Q: The target is a bacterial Peptidase M15A C-terminal domain-containing protein.

Target sequence: MSLDLSQNLSPNFKLIEFVVSQTAERRGIDNTPQQLEIDRLKILCETILEPARAALGSLRISSGYRCPELNSAIGGAKHSAHMQGYAADVIPLHVSRIEFAKWVARNAQFDQIILEFGTPGEPAWIHVSCDPRFRKQILRTAHGGYEFATL

Starting nanobody, numbered sequentially: EVQLVESGGGVVQPGGSLRLSCAASGFTFDRYVMTWYRQAAGIERELIASIIHIGDTYYVDSVKGRFTISRDNSENTMYLQMNSLRAEDTGLYYCAARNLYITRPRRERKYWGQGTLVTVSS

Structure prediction before any mutation:
């Protein structure tokens, strides 16, 4: 029985947006989440992404759930929140990536916000996670890993 | 009005067990992340365990395998089962609740209980 990728996780976000991956397609990796990861993606959508979308306009998900094989293939961290279904990489369509990051930092419960790659003023995307650690860490990519950032 | 009331603290020998309770009122339990914090003398509070409505839990390494957080939604109560207690587990134990959902912009609330004392001593 195949999973319905067109199902809604929340009013404005569908499961397919969080599981499609060009790397997975290219390498023949099955990036199908289990129900536990789907339930976690619903929490991410309901508690961070939907409120942010309502305030800031449409958001594109460039990466969501990653199965272990996919996470390894793209060089992801061994304990990535993406593998648990608690994280997404987000590109806002109508505001700057920094404006999106600031909004989440001020308004949502989160574990990590990471300003990934690009330049300090224009990261390539924003990683957000909501796993139960809720550390409220704001980070950016740096030489040798991550460092704390200020928004 | 939100209230969190901890109970179950006391004095116990090393290796013993205690079960803490946190009775909650004034909110929908299923919209909150529930958390236990511990504060030893002279040290800031540290998060030790948390639980969300779908049952997912988190534990810091120092208590993992010894402590179990759970929740009973019908009783609006969270528990912390503490086994194999050590002297370094001594401290005030607080429950806390944070709204997992944003009901309005800038409405963020974290509520604290008053704490229950756990003493592990010979």
């Amino acid at each position: 029985m195949s999973l319905d990728l067109s199902q809604n996780l929340s009013p404005n976000f569908k499961l397919i947006e969080f599981v499609v991956s060009q790397t997975a397609e290219r390498r023949g990796i099955d990036n199908t989440p289990q129900q536990l990861e789907i339930d976690r993606l619903k929490i991410l959508c309901e508690t961070i992404l939907e409120p942010a979308r309502a305030a800031l306009g449409s958001l594109r998900i460039s990466s969501g759930y990653r199965c272990p094989e996919l996470n390894s293939a793209i060089g992801g961290a061994k304990h990535s929140a993406h593998m648990q279904g608690y994280a997404a990489d987000v590109i806002p369509l109508h505001v700057s990536r920094i404006e999106f990051a600031k909004w989440v930092a001020r308004n949502a419960q989160f574990d990590q916000i990471i300003l990934e790659f690009g330049t300090p003023g224009e990261p390539a995307w924003i990683h957000v996670s909501c796993d139960p650690r809720f550390r409220k860490q704001i980070l950016r990519t740096a030489h040798g890993g991550y460092e704390f950032a200020t928004l | 009005e939100v209230q969190l009331v901890e109970s179950g603290g006391g004095v116990v020998q090393p290796g013993g067990s205690l079960r803490l309770s946190c009775a909650a009122s004034g909110f929908t339990f299923d919209r909150y992340v529930m958390t236990w914090y511990r504060q030893a003398a002279g040290i800031e509070r540290e998060l030790i365990a948390s639980i969300i409505h779908i049952g997912d839990t988190y534990y810091v390494d120092s208590v993992k395998g010894r402590f179990t957080i759970s929740r009973d939604n019908s009783e609006n109560t969270m528990y912390l089962q503490m086994n194999s207690l050590r002297a370094e587990d001594t401290g005030l134990y607080y429950c806390a609740a944070r709204n997992l959902y944003i009901t309005r912009p800038r409405r963020e609330r974290k509520y604290w209980g008053q704490g229950t004392l756990v003493t592990v001593s010979s």

A: Every structure and binding outcome discussed here is a computed prediction, not a measurement.

Q: In the binder's CDR2, I54 rests against the target's I43. What does I54Y do?

A: This variant is far inferior to the starting baseline by the score. It has no reliable predicted pose, so the new contacts are unknown, but the site may lack room for a tyrosine ring.

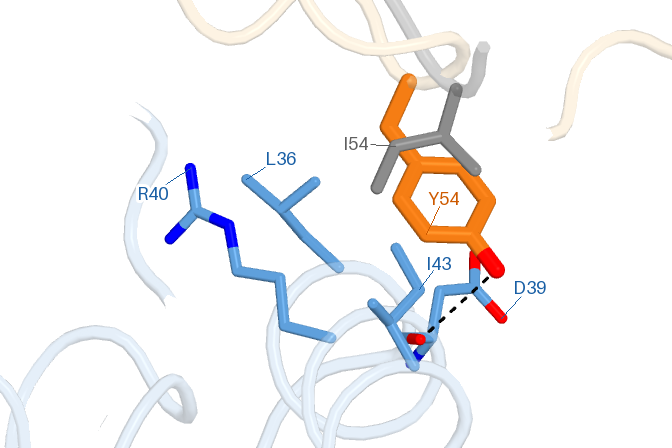
I54Y near target residues L36, D39, R40 and I43, with the old side chain gray, the new one orange and the target blue. Dashes in these pictures mark polar contacts in a single prediction; the discussion ignores those that don't recur across predictions.

Q: The binder's D56, also in CDR2, forms a salt bridge with target R40 and a hydrogen bond with target Y86. How does D56T fare?

A: By the score it is far inferior, and the binder cannot be placed with confidence. Threonine can form hydrogen bonds but has no charge to pair with arginine, which probably explains the loss.

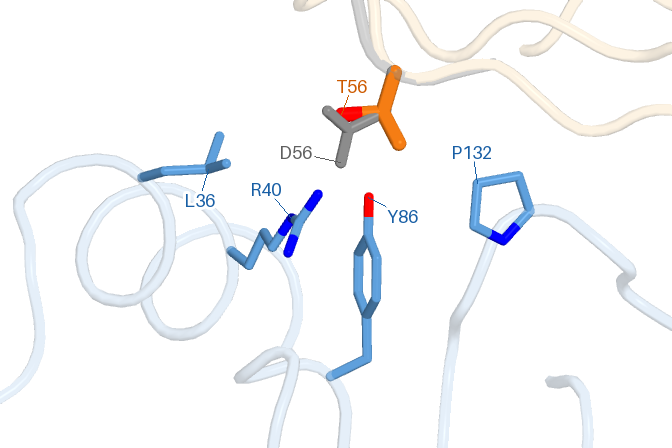
D56T laid onto the baseline pose, with target residues L36, R40, Y86 and P132.

Q: In CDR3, Y101 lies against target E46 and T47 and hydrogen-bonds to E46. What about Y101S?

A: The variant is inferior by the score, and its pose is uncertain. Serine keeps a hydroxyl, but likely has neither the reach nor the surface to cover this stretch of target helix.

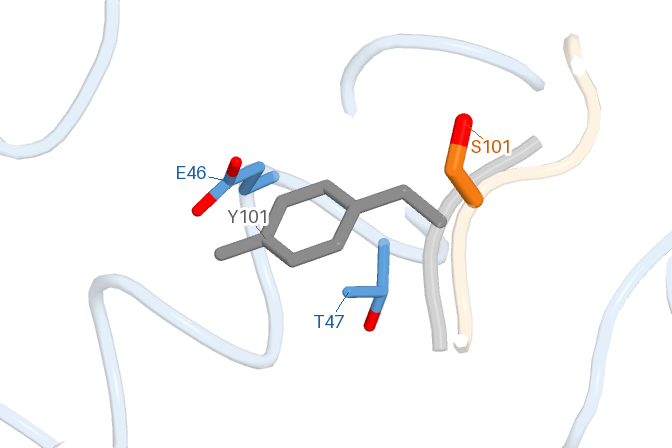
Y101S beside the target's E46 and T47.

Q: E108D shortens a CDR3 side chain that hydrogen-bonds to target Q109. Does that matter?

A: The score is about level with the baseline, so E108 stays. Aspartate keeps the hydrogen bond and adds a salt bridge to target K136. That pairing may earn little because water competes for both charges.

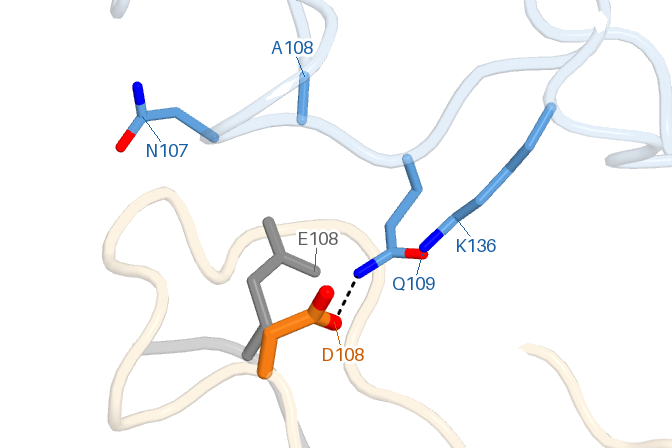
E108D with target residues N107, A108, Q109 and K136.

Q: And E108L, which removes the group that bonds to target Q109?

A: Again the score is essentially unchanged, and E108 remains. Leucine leans on Q109 and binder D56 gains packing against target Y86, while binder I102 loses contact with target P51, W103 and N107. Gains may offset losses, and the hydrogen bond seems dispensable.

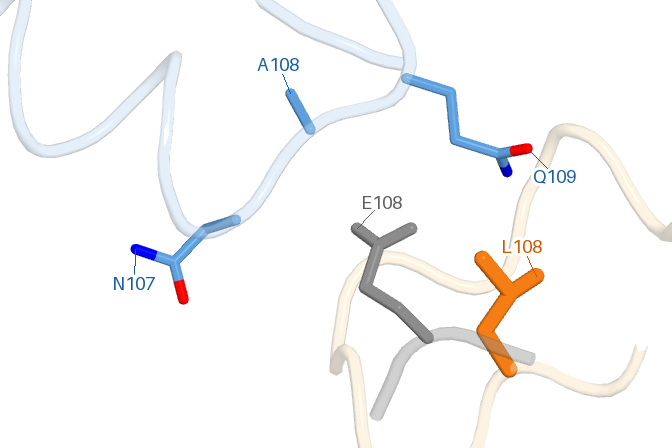
E108L with target residues N107, A108 and Q109.

Q: Back in CDR2, S50 hydrogen-bonds to the backbone of target P132. What follows from S50D?

A: It is superior by the score and becomes the baseline. Aspartate only grazes target P132 and F134, but packing appears elsewhere: binder I52 against target F134, binder D56 against target Y86, and binder L100 against target Q109. The benefit may therefore be indirect, through a change in how the loops settle.

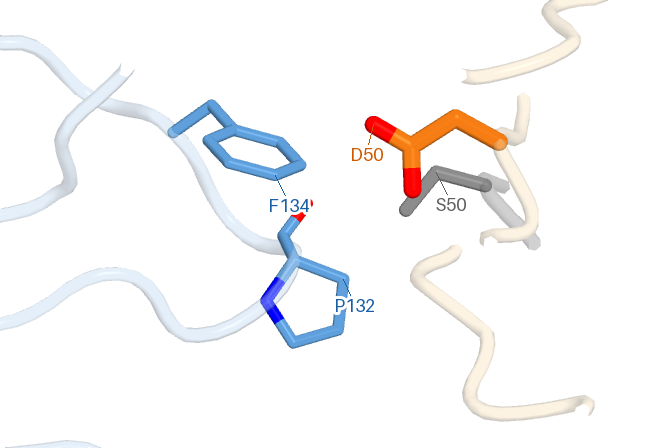
S50D near the target's P132 and F134.

Q: V33 in CDR1 sits against target F134. How does V33T compare?

A: By the score it is inferior to the new baseline, and no dependable pose emerges. Threonine is close to valine in shape but has a hydroxyl in place of a methyl, which suggests that polarity is unwelcome beside this phenyl ring.

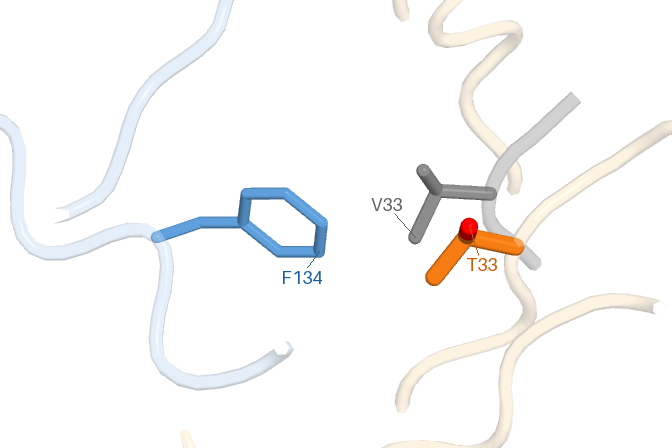
V33T next to the target's F134.

Q: L100 in CDR3 contacts target T47, Q109 and F134. What happens with L100N?

A: The result is far inferior by the score, with the binder's placement unresolved. Leucine seems to supply a nonpolar link between the target's helix and loops. An amide of similar size would be costly to bury there without hydrogen-bond partners.

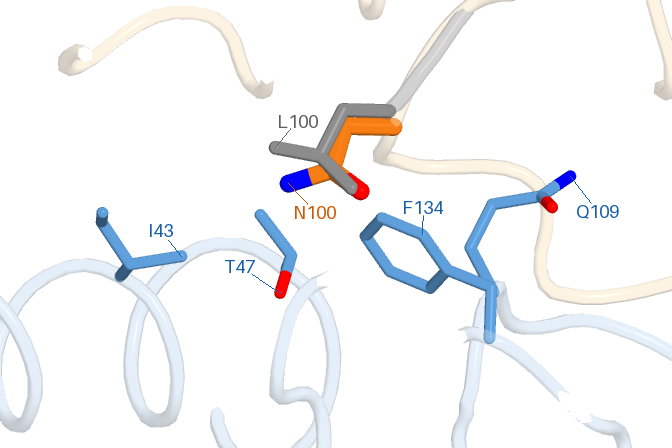
L100N laid onto the baseline pose, with target residues I43, T47, Q109 and F134.

Q: R98, in the same loop, presses against target Q109 and hydrogen-bonds to it. What does R98F bring?

A: This replacement is superior by the score and joins S50D in the baseline. Phenylalanine gives up the hydrogen bond but meets both Q109 and F134 of the target. Extending the nonpolar cluster around F134 is probably worth more than the polar contact.

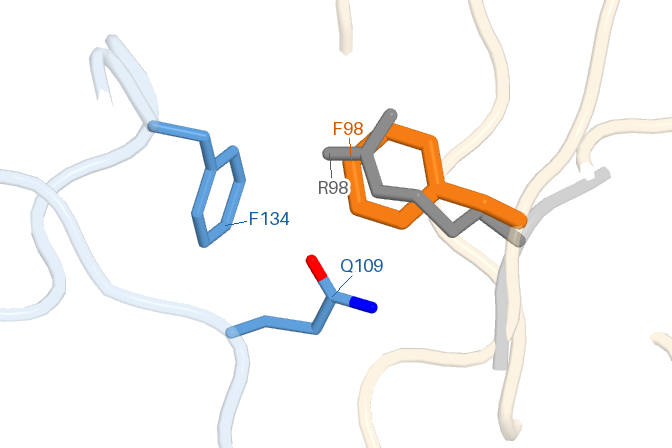
R98F with the target's Q109 and F134.

Q: H53 in CDR2 leans on target I43. How about H53Y?

A: It comes out inferior by the score, so H53 is kept. Tyrosine still touches I43, and binder Y101 even gains packing against target E46. These contacts do not explain the decline.

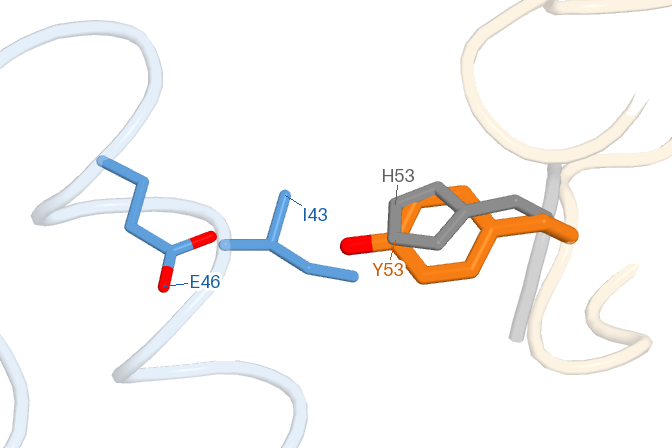
H53Y near the target's I43 and E46.

Q: T57 in CDR2 only brushes target P132. What is the effect of T57S?

A: The variant is superior by the score, and T57S is carried forward with S50D+R98F. Serine makes the same marginal contact, so the interface offers no clear reason. Losing threonine's branch might ease the local backbone, but that is conjecture.

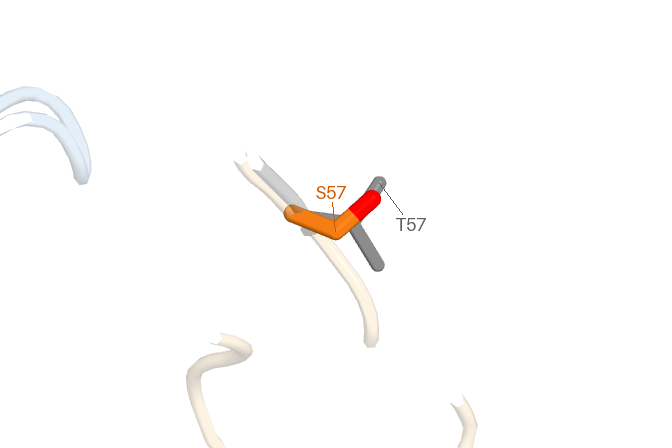
T57S, with no target residue close enough to be drawn.

Q: Its neighbor Y58 lies against target P132 and R133. Where does Y58Q rank?

A: It is far inferior to the updated baseline by the score, and yields no trustworthy pose. Aromatic rings pack well against proline and arginine, and a flexible glutamine probably cannot replace that flat face.

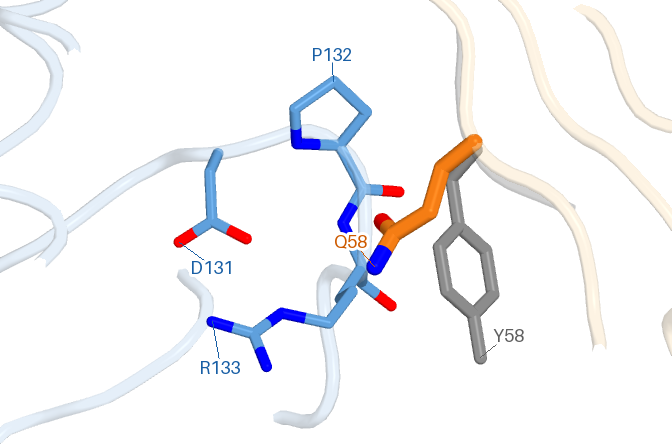
Y58Q laid onto the baseline pose, with target residues D131, P132 and R133.

Q: P105 in CDR3 makes glancing contact with target N107. What about P105N?

A: The two are roughly tied by the score, and the baseline keeps proline. Asparagine finds no consistent partner on the target, suggesting a peripheral position.

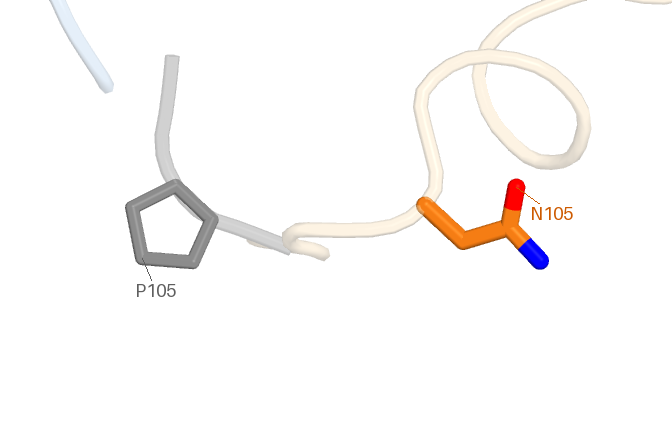
P105N, with the baseline binder laid onto the new pose and no target residue near enough to draw.

Q: V33Y returns to the CDR1 valine that touches target F134. How does it do?

A: By the score, it is far inferior. Tyrosine reaches target Q109 and F134, but binder F98 loses its contact with both, so the new ring appears to crowd it out. Together with V33T, this points to a site that favors a small, nonpolar side chain.

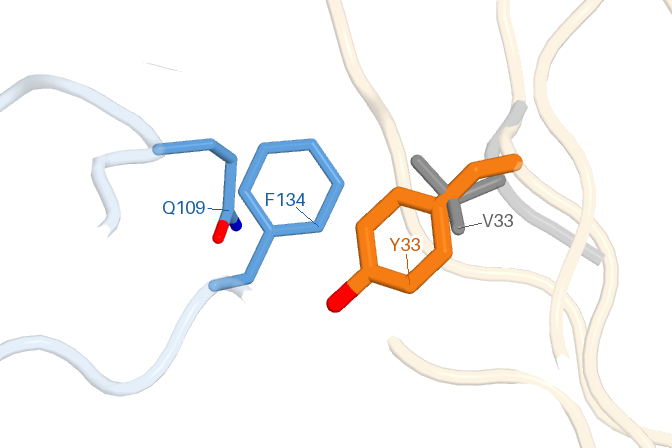
V33Y with the target's Q109 and F134.

Q: And Y58W, at the CDR2 tyrosine resting on target P132 and R133?

A: That variant is inferior by the score, so Y58 stays. Tryptophan keeps both partners and binder L100 gains contact with target Q109, leaving the drop without an obvious cause. Since glutamine costs more, a ring probably matters here, with tyrosine the closer fit.

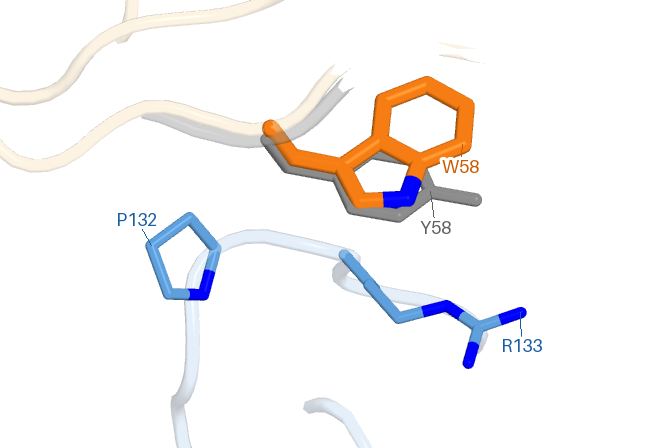
Y58W beside the target's P132 and R133.

Q: Which variant ranks highest overall?

A: S50D+T57S+R98F, which is far superior to the start by the score. Its interface is predicted with moderate confidence.

Its sequence: EVQLVESGGGVVQPGGSLRLSCAASGFTFDRYVMTWYRQAAGIERELIADIIHIGDSYYVDSVKGRFTISRDNSENTMYLQMNSLRAEDTGLYYCAAFNLYITRPRRERKYWGQGTLVTVSS

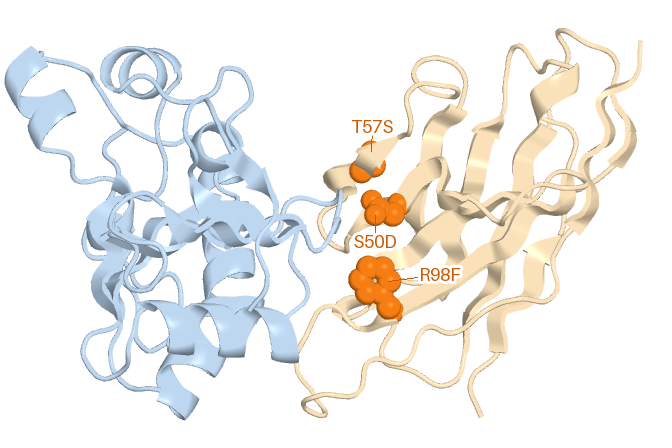
The whole final complex, with the target pale blue, the binder pale orange and the side chains that differ from the start as orange spheres.

Q: What does this target want from a binder?

A: The predictions favor a nonpolar cluster around target F134, built from the binder's compact V33, aliphatic I52 and L100, and aromatic F98. They also favor an acidic binder D56 facing target R40 and Y86, and the ring of binder Y58 over target P132 and R133.

Along the target's helices, binder H53 and I54 cover target I43, while binder Y101 hydrogen-bonds to target E46 and rests on T47. Binder I102 meets target P51, W103, N107 and A108, and binder N99 makes a backbone hydrogen bond to target Q109, though no variant tests these positions or binder I52. The binder's D50 and S57 are preferred despite little direct contact, and its positions 105 and 108 tolerate the replacements tried.

On the binder, the predictions argue against polar side chains at 33 and 100, tyrosine at 33, 53 or 54, loss of the charge at 56, and giving up the tyrosines at 58 and 101.